# Mutations in a minibinder against transcription elongation factor GreB

The target was GreB, a bacterial transcription elongation factor that helps RNA polymerase recover from backtracking. The sequence used may represent only part of the protein.

Target sequence: MSDDEDDDEGPPGLPAGTPFYMTPAGQAELVAELRRLWSEERPKVVEVVSWAAGLGDRSENADYQYGKRRLREIDRRVRFLRKRLERVQVVDPARTPKRDQVFFGATVTYARADDTEVTVTIVGVDEADSARHRISWVSPVARALLGARVGDLRRLRMPQGAEEIEVLAIAYPEP

The starting design was a helical minibinder of 66 residues: MTAEERLEAAIRELYAVWEEVPDRVDEQVAARFRAIVEAIERGEYGDSPESFERRVRRLLRTLRAQ

Here is the predicted structure of the unmutated complex.
């Protein structure tokens, strides 16, 4: 029995005990990753390590050294995923009650001070992806937008300076 | 023209355009109009007359694209 089971401190920059919010799609992606690593990749790496271990001098066998490193990476990731999945609080954006306000899971279009329009989707910390315009709900942009209604002006504070933005549209998936 | 005069002209133009908008304007576009009217009624023009004018003209462009 380990006293260290509580080493996951919550989202960065927020008080301990703050939930790990996640969309249903994000949860499904983490579950799929866990299953792939544990049921598919890990057994293959174990077979390579076992085969390489039988070849003699292990310190000079590249397959053995790579396999051992990869196995530790997999085991670390699997342990993280299991712990995180026990602690997530899934929030389904399609069930959002006040769809006229920005909450977790909203897709928001806003105008920057230079009149550029930007569209982002507010997601959990584990789901952030700049290529897909998904921002963590704890990011400065998300914090400026949370609670806003269409037409609101909000102050976006970034390290390079502050900027006034206007909320132009809010969307959630259909129920 | 001063910044204040340009803003007043933009507001007049917005109200004139709004009177001609069809009954079926998008709900979120209407919410942006209401937010501007409420700000004017409260005297809340943001950082500057120039920034408020940009907000008004942004809505004008949206209305004219419909």
């Amino acid at each position: 029995m380990s006293d260290d089971e509580d080493d996951d401190e919550g989202p960065p920059g927020l008080p301990a005990g703050t939930p790990f919010y996640m969309t249903p799609a994000g949860q499904a992606e983490l579950v799929a990753e866990l299953r792939r690593l544990w049921s598919e990749e890990r057994p293959k790496v174990v077979e390579v390590v076992s085969w390489a271990a039988g070849l003699g001098d292990r310190s000079e066998n590249a397959d053995y050294q790579y396999g051992k490193r990869r196995l530790r990476e997999i085991d670390r990731r699997v342990r993280f995923l299991r712990k995180r999945l026990e602690r997530v609080q899934v929030v389904d954006p399609a069930r959002t009650p006040k769809r006229d306000q920005v909450f977790f899971g909203a897709t928001v279009t806003y105008a920057r001070a230079d009149d550029t329009e930007v569209t982002v989707t507010i997601v959990g910390v584990d789901e952030a992806d700049s290529a897909r315009h998904r921002i963590s709900w704890v990011s400065p942009v998300a914090r400026a937008l949370l609670g806003a209604r269409v037409g609101d002006l909000r102050r976006l504070r970034m390290p390079q300076g502050a900027e006034e933005i206007e909320v132009l549209a809010i969307a959630y998936p259909e129920p | 023209m001063t910044a204040e005069e340009r803003l007043e002209a933009a507001i007049r133009e917005l109200y004139a355009v709004w009177e001609e908008v069809p009954d079926r304007v998008d709900e979120q576009v209407a919410a942006r109009f209401r937010a501007i009217v409420e700000a004017i009624e409260r005297g809340e023009y943001g950082d500057s007359p120039e920034s408020f004018e940009r907000r008004v003209r942004r809505l004008l462009r949206t209305l004219r694209a419909q």

The target site lay mostly on strands, which carried A111, R112, D115, E117, G151, L153, R155, E164 and E166 through I170, with A113 and V150 in loops. All structures and outcomes here were computed predictions, and none was verified by measurement.

Each trial mutated the incumbent, the best binder so far, and was judged against it. The first incumbent was the starting design, which could not be placed reliably on the target.

## Trial 1: Q to A at position 28

The predicted effect of Q to A at position 28 was a reduction in binding. The mutation removed a hydrogen-bonding amide from binder helix 2. Neither version had a dependable placement, so no particular contact could be blamed, and Q28 stayed.

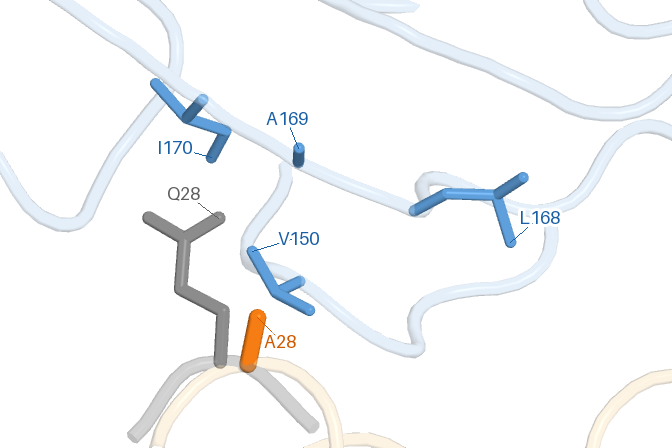
Q to A at position 28, with the old side chain gray, the new one orange, and target V150, L168, A169 and I170 blue. Throughout, dashed lines are the polar contacts of just the one model drawn; the text counts only contacts that most of the models share.

## Trial 2: R to E at position 55

With R to E at position 55, the design was predicted to be an inferior binder. The binding geometry remained uncertain, but reversing this charge on helix 3 may have suited the site's acidic residues poorly. R55 was retained.

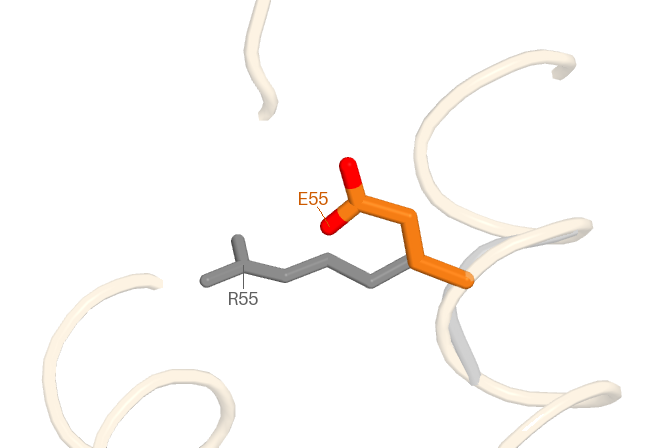
R to E at position 55, with the old binder laid onto the new pose.

## Trial 3: R to K at position 32 and D to N at position 47

Modelled affinity decreased after R to K at position 32 and D to N at position 47. The first kept a positive charge on helix 2 but gave up the guanidinium group, while the second neutralized a loop residue. Their effects could not be separated, and both were dropped.

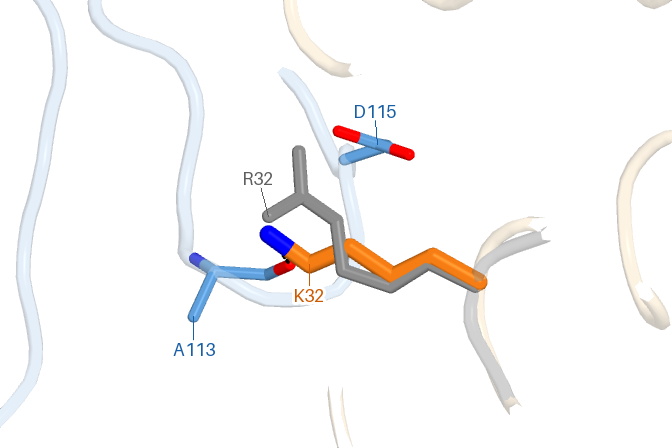
R to K at position 32 near target A113 and D115, with the old binder overlaid on the new pose.

## Trial 4: Q to L at position 28 and R to Q at position 32

The computed binding change for Q to L at position 28 with R to Q at position 32 was a decrease. Helix 2 became less polar and lost a positive charge. No trustworthy contacts were available to explain the result, and the incumbent stood.

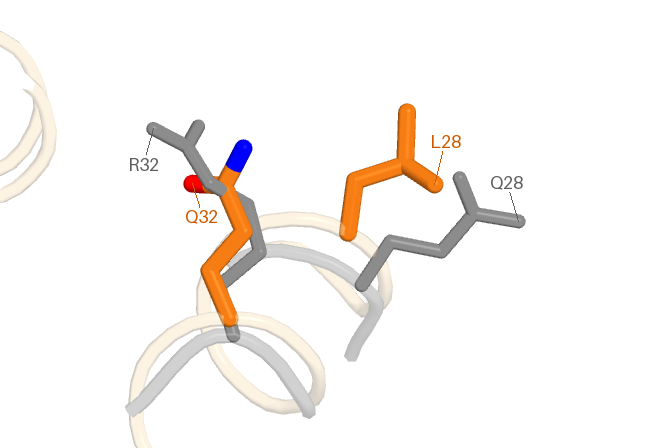
Q to L at position 28 and R to Q at position 32, with the old binder laid onto the new pose.

## Trial 5: R to A at position 58

R to A at position 58 reduced predicted binding. Alanine generally suits a helix, so the cost more plausibly came from losing arginine's reach and charge than from disturbing helix 3. The placement was still unresolved, and R58 stayed.

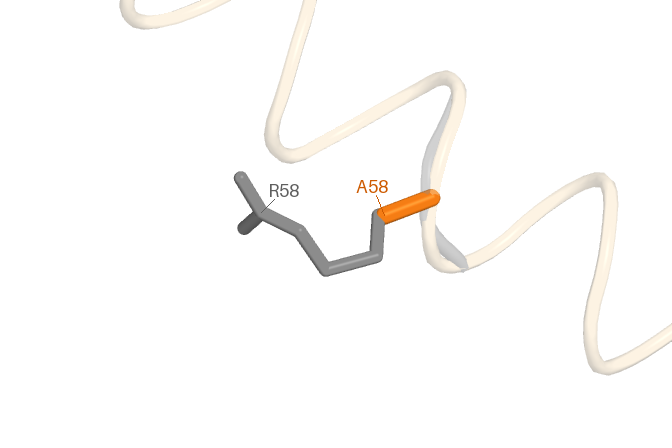
R to A at position 58, with the old binder superimposed on the new pose.

## Trial 6: A to S at position 35

With A to S at position 35, the design was expected to bind about as well as the incumbent. This helix 2 position apparently tolerated a small hydroxyl group, although the binder still lacked a clear placement. The mutation was not carried forward.

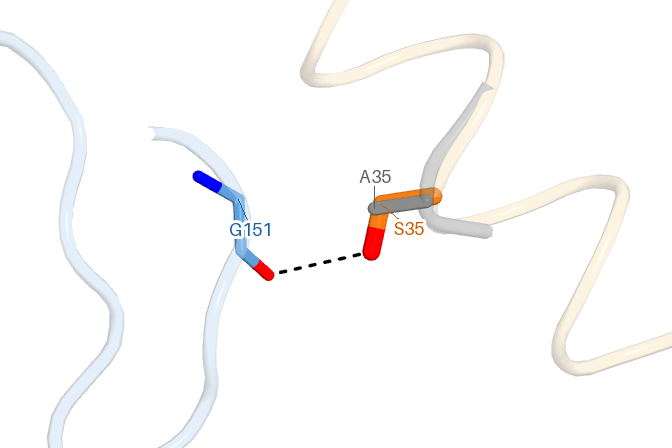
A to S at position 35 beside target G151.

## Trial 7: R to L at position 55 and R to A at position 61

Predicted affinity fell following R to L at position 55 and R to A at position 61. Removing two positive charges from helix 3 may have weakened attraction to the target, but the geometry was too uncertain to say. Neither mutation was kept.

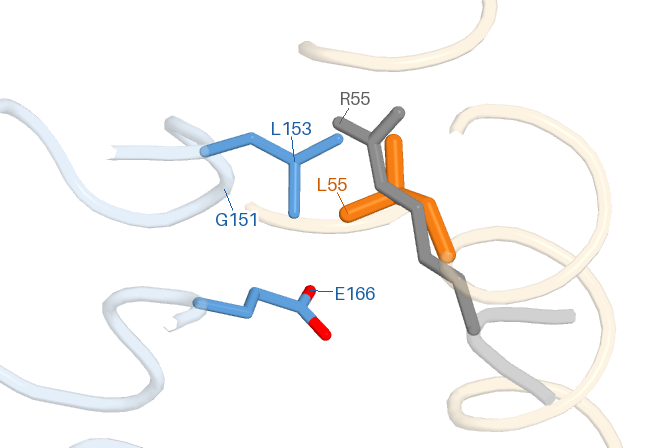
R to L at position 55 with target G151, L153 and E166.

## Trial 8: R to K at position 55

For R to K at position 55, the modelled change in binding was a decrease, and R55 stayed. Since lysine preserved the charge, charge alone could not account for the results at this position. Arginine's length and broad hydrogen-bonding group, absent from glutamate, leucine and lysine alike, may have mattered.

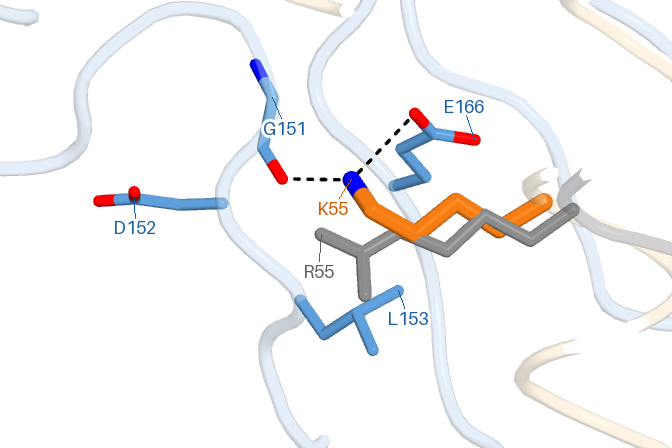
R to K at position 55 with target G151, D152, L153 and E166.

## Trial 9: A to L at position 35 and R to N at position 58

The combined effect of A to L at position 35 and R to N at position 58 was weaker predicted binding. Either the added bulk on helix 2 or the lost charge on helix 3 could have been responsible. Neither design docked convincingly, and the pair was discarded.

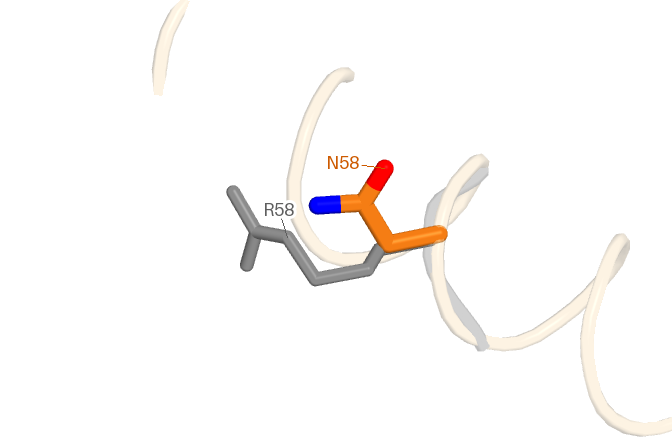
R to N at position 58, with the old binder laid onto the new pose.

## Trial 10: D to G at position 23

With D to G at position 23, the design was predicted to be a superior binder and became the incumbent. It now had a credible placement, although G23, in a loop, made no lasting contact with the target. The benefit was presumably indirect, perhaps from glycine's backbone freedom or the removal of a negative charge.

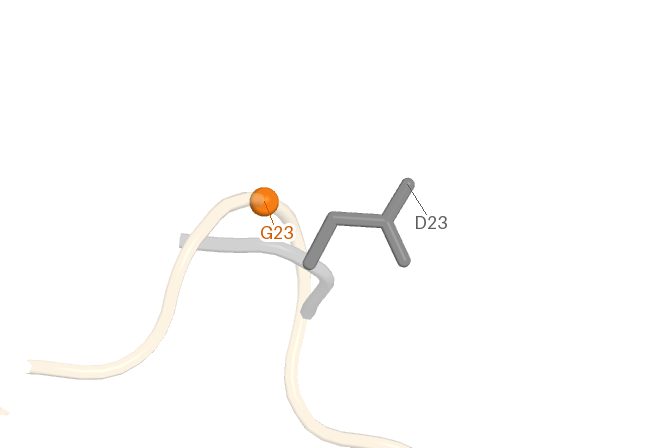
D to G at position 23, with no target residue near enough to draw.

## Trial 11: V to I at position 29

Computed affinity was roughly maintained after V to I at position 29. Neither side chain on helix 2 engaged the target consistently, which may be why an extra methyl group mattered little. The incumbent kept V29.

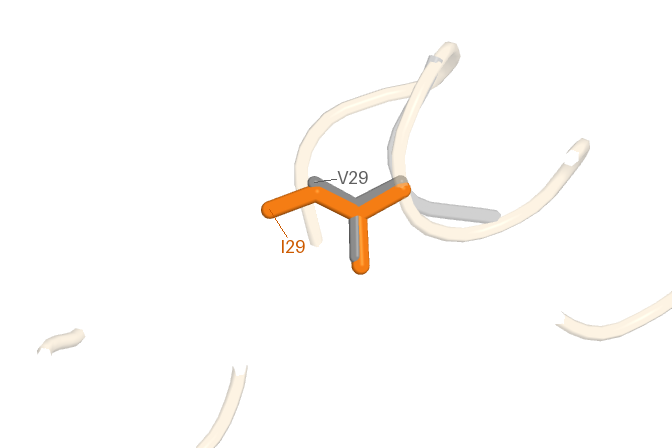
V to I at position 29, with no target residue in drawing range.

## Trial 12: R to N at position 58

The predicted binding change for R to N at position 58, now made alone, was a large decrease. In the incumbent, R58 on helix 3 rested against target A111 and L168 and formed salt bridges with target D115 and E166. With N58, the binder could no longer be placed reliably.

Asparagine, like the alanine tried earlier, was short and neutral, and probably could not span the two acids or cover the nonpolar surface beside them. R58 was retained.

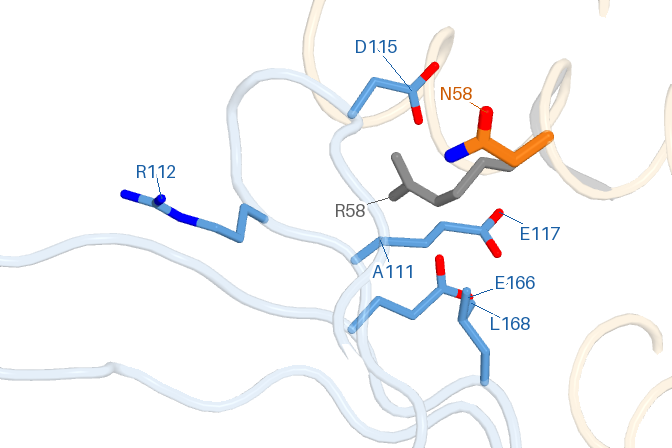
R to N at position 58, with the variant laid onto the earlier pose beside target A111, R112, D115, E117, E166 and L168.

## Trial 13: P to R at position 22 and P to L at position 49

The effect of P to R at position 22 with P to L at position 49 was a large improvement in predicted binding, and both entered the incumbent. Neither position 22, in a loop, nor position 49, in helix 3, held a steady contact before or after. Elsewhere, binder D47 gained packing against target E164.

Replacing the prolines may have let the backbone settle into a better fit, but neither mutation could be credited alone.

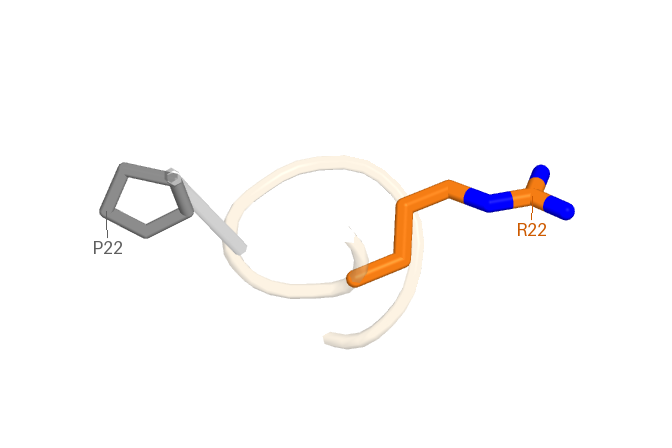
P to R at position 22, with the old binder overlaid on the new pose.

## Trial 14: G to Y at position 46

With G to Y at position 46, the design was modelled as a poorer binder. Loop residue G46 had only grazed target E164. Y46 lay against target L153, but neighboring binder D47 lost its packing on target E164. The ring may have displaced the loop, costing more than its new contact returned, and G46 stayed.

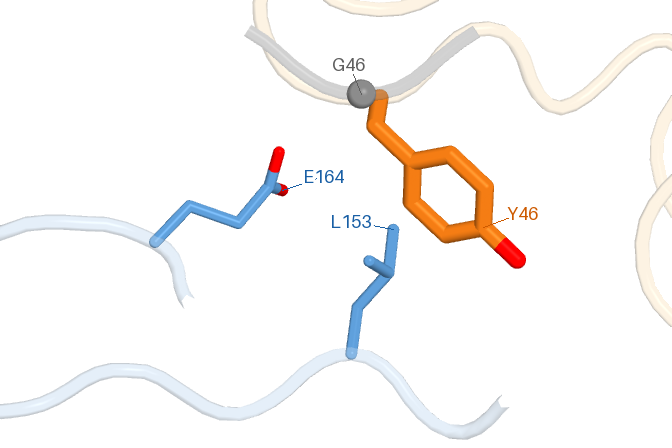
G to Y at position 46 with target L153 and E164.

## Trial 15: E to K at position 41

Predicted affinity increased after E to K at position 41, and the variant became the incumbent. Contacts did not explain the gain, since this helix 2 residue had no persistent target partner in either form. A more positive binder may have been better matched to the acidic site at long range.

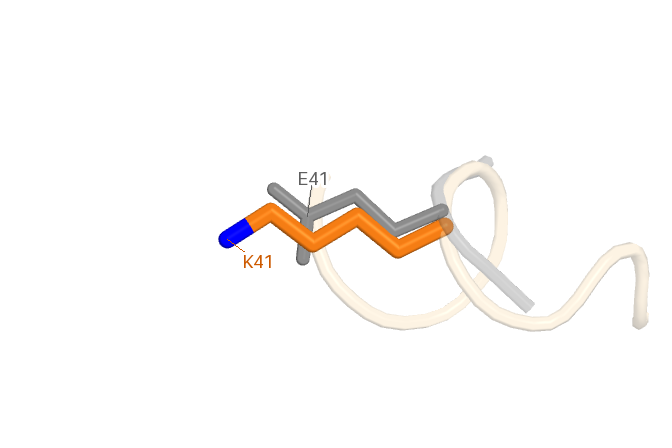
E to K at position 41, with no target residue close enough to show.

## Trial 16: D to L at position 47 and R to H at position 54

For D to L at position 47 with R to H at position 54, the computed change in binding was a decrease. Binder D47 had formed a salt bridge with target R155 and a backbone hydrogen bond to target E164, against which it also packed despite their like charges. L47 kept only the packing. On helix 3, R54 had merely brushed target A113, whereas H54 packed against and hydrogen-bonded to target D115.

Elsewhere, binder Q28 gained packing on target A169, binder R32 a salt bridge with target E166, and binder S51 a hydrogen bond to target E164. Binder R55 and R58 lost their packing on target E166 and L168, respectively. The losses apparently outweighed the gains, and neither mutation was kept.

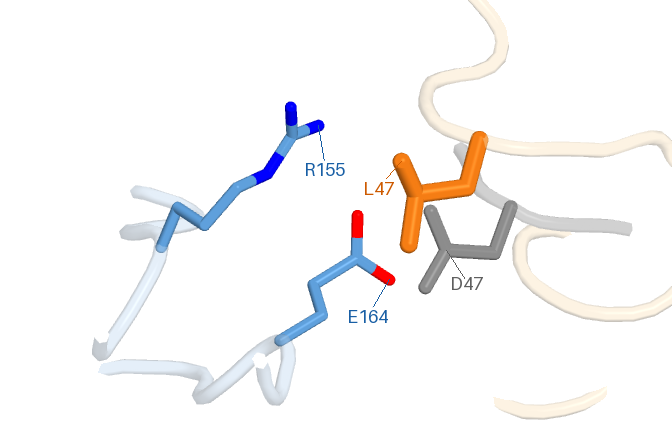
D to L at position 47 with target R155 and E164.

## The final design and what the target favored

The best design came from trial 15: MTAEERLEAAIRELYAVWEEVRGRVDEQVAARFRAIVEAIKRGEYGDSLESFERRVRRLLRTLRAQ

It carried D to G at position 23, P to R at position 22, P to L at position 49 and E to K at position 41. It was predicted to bind far better than the start, with a confidently modelled interface, although none of these residues touched the target steadily.

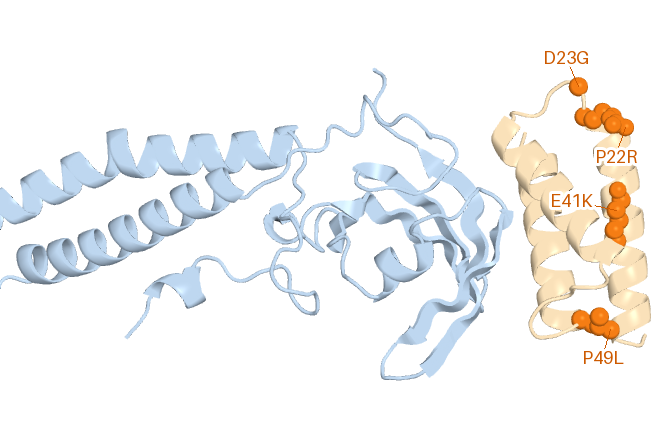
The final complex, with the target pale blue, the binder pale orange and the side chains that differ from the start as orange spheres.

The predictions favored arginines on binder helix 3 facing the target's acids. R58 bridged target D115 and E166 while covering A111 and L168, and binder R61 also paired with target D115. Binder R55 paired with target E166, lay against L153 and hydrogen-bonded to the G151 backbone, and even lysine was a poorer substitute in the starting design.

On helix 2, binder Q28, A31 and R32 covered target V150, with Q28 also hydrogen-bonding to the target I170 backbone and R32 reaching target L168. A small residue, alanine or serine, appeared to suit binder position 35, opposite target G151. In the following loop, the predictions favored binder G46 and an aspartate at position 47 to meet target R155.

They disfavored replacing R55 or R58, trimming Q28 to alanine and putting a bulky ring at position 46. Away from the interface, they favored replacing the acids at positions 23 and 41 and, as a pair, the prolines at positions 22 and 49.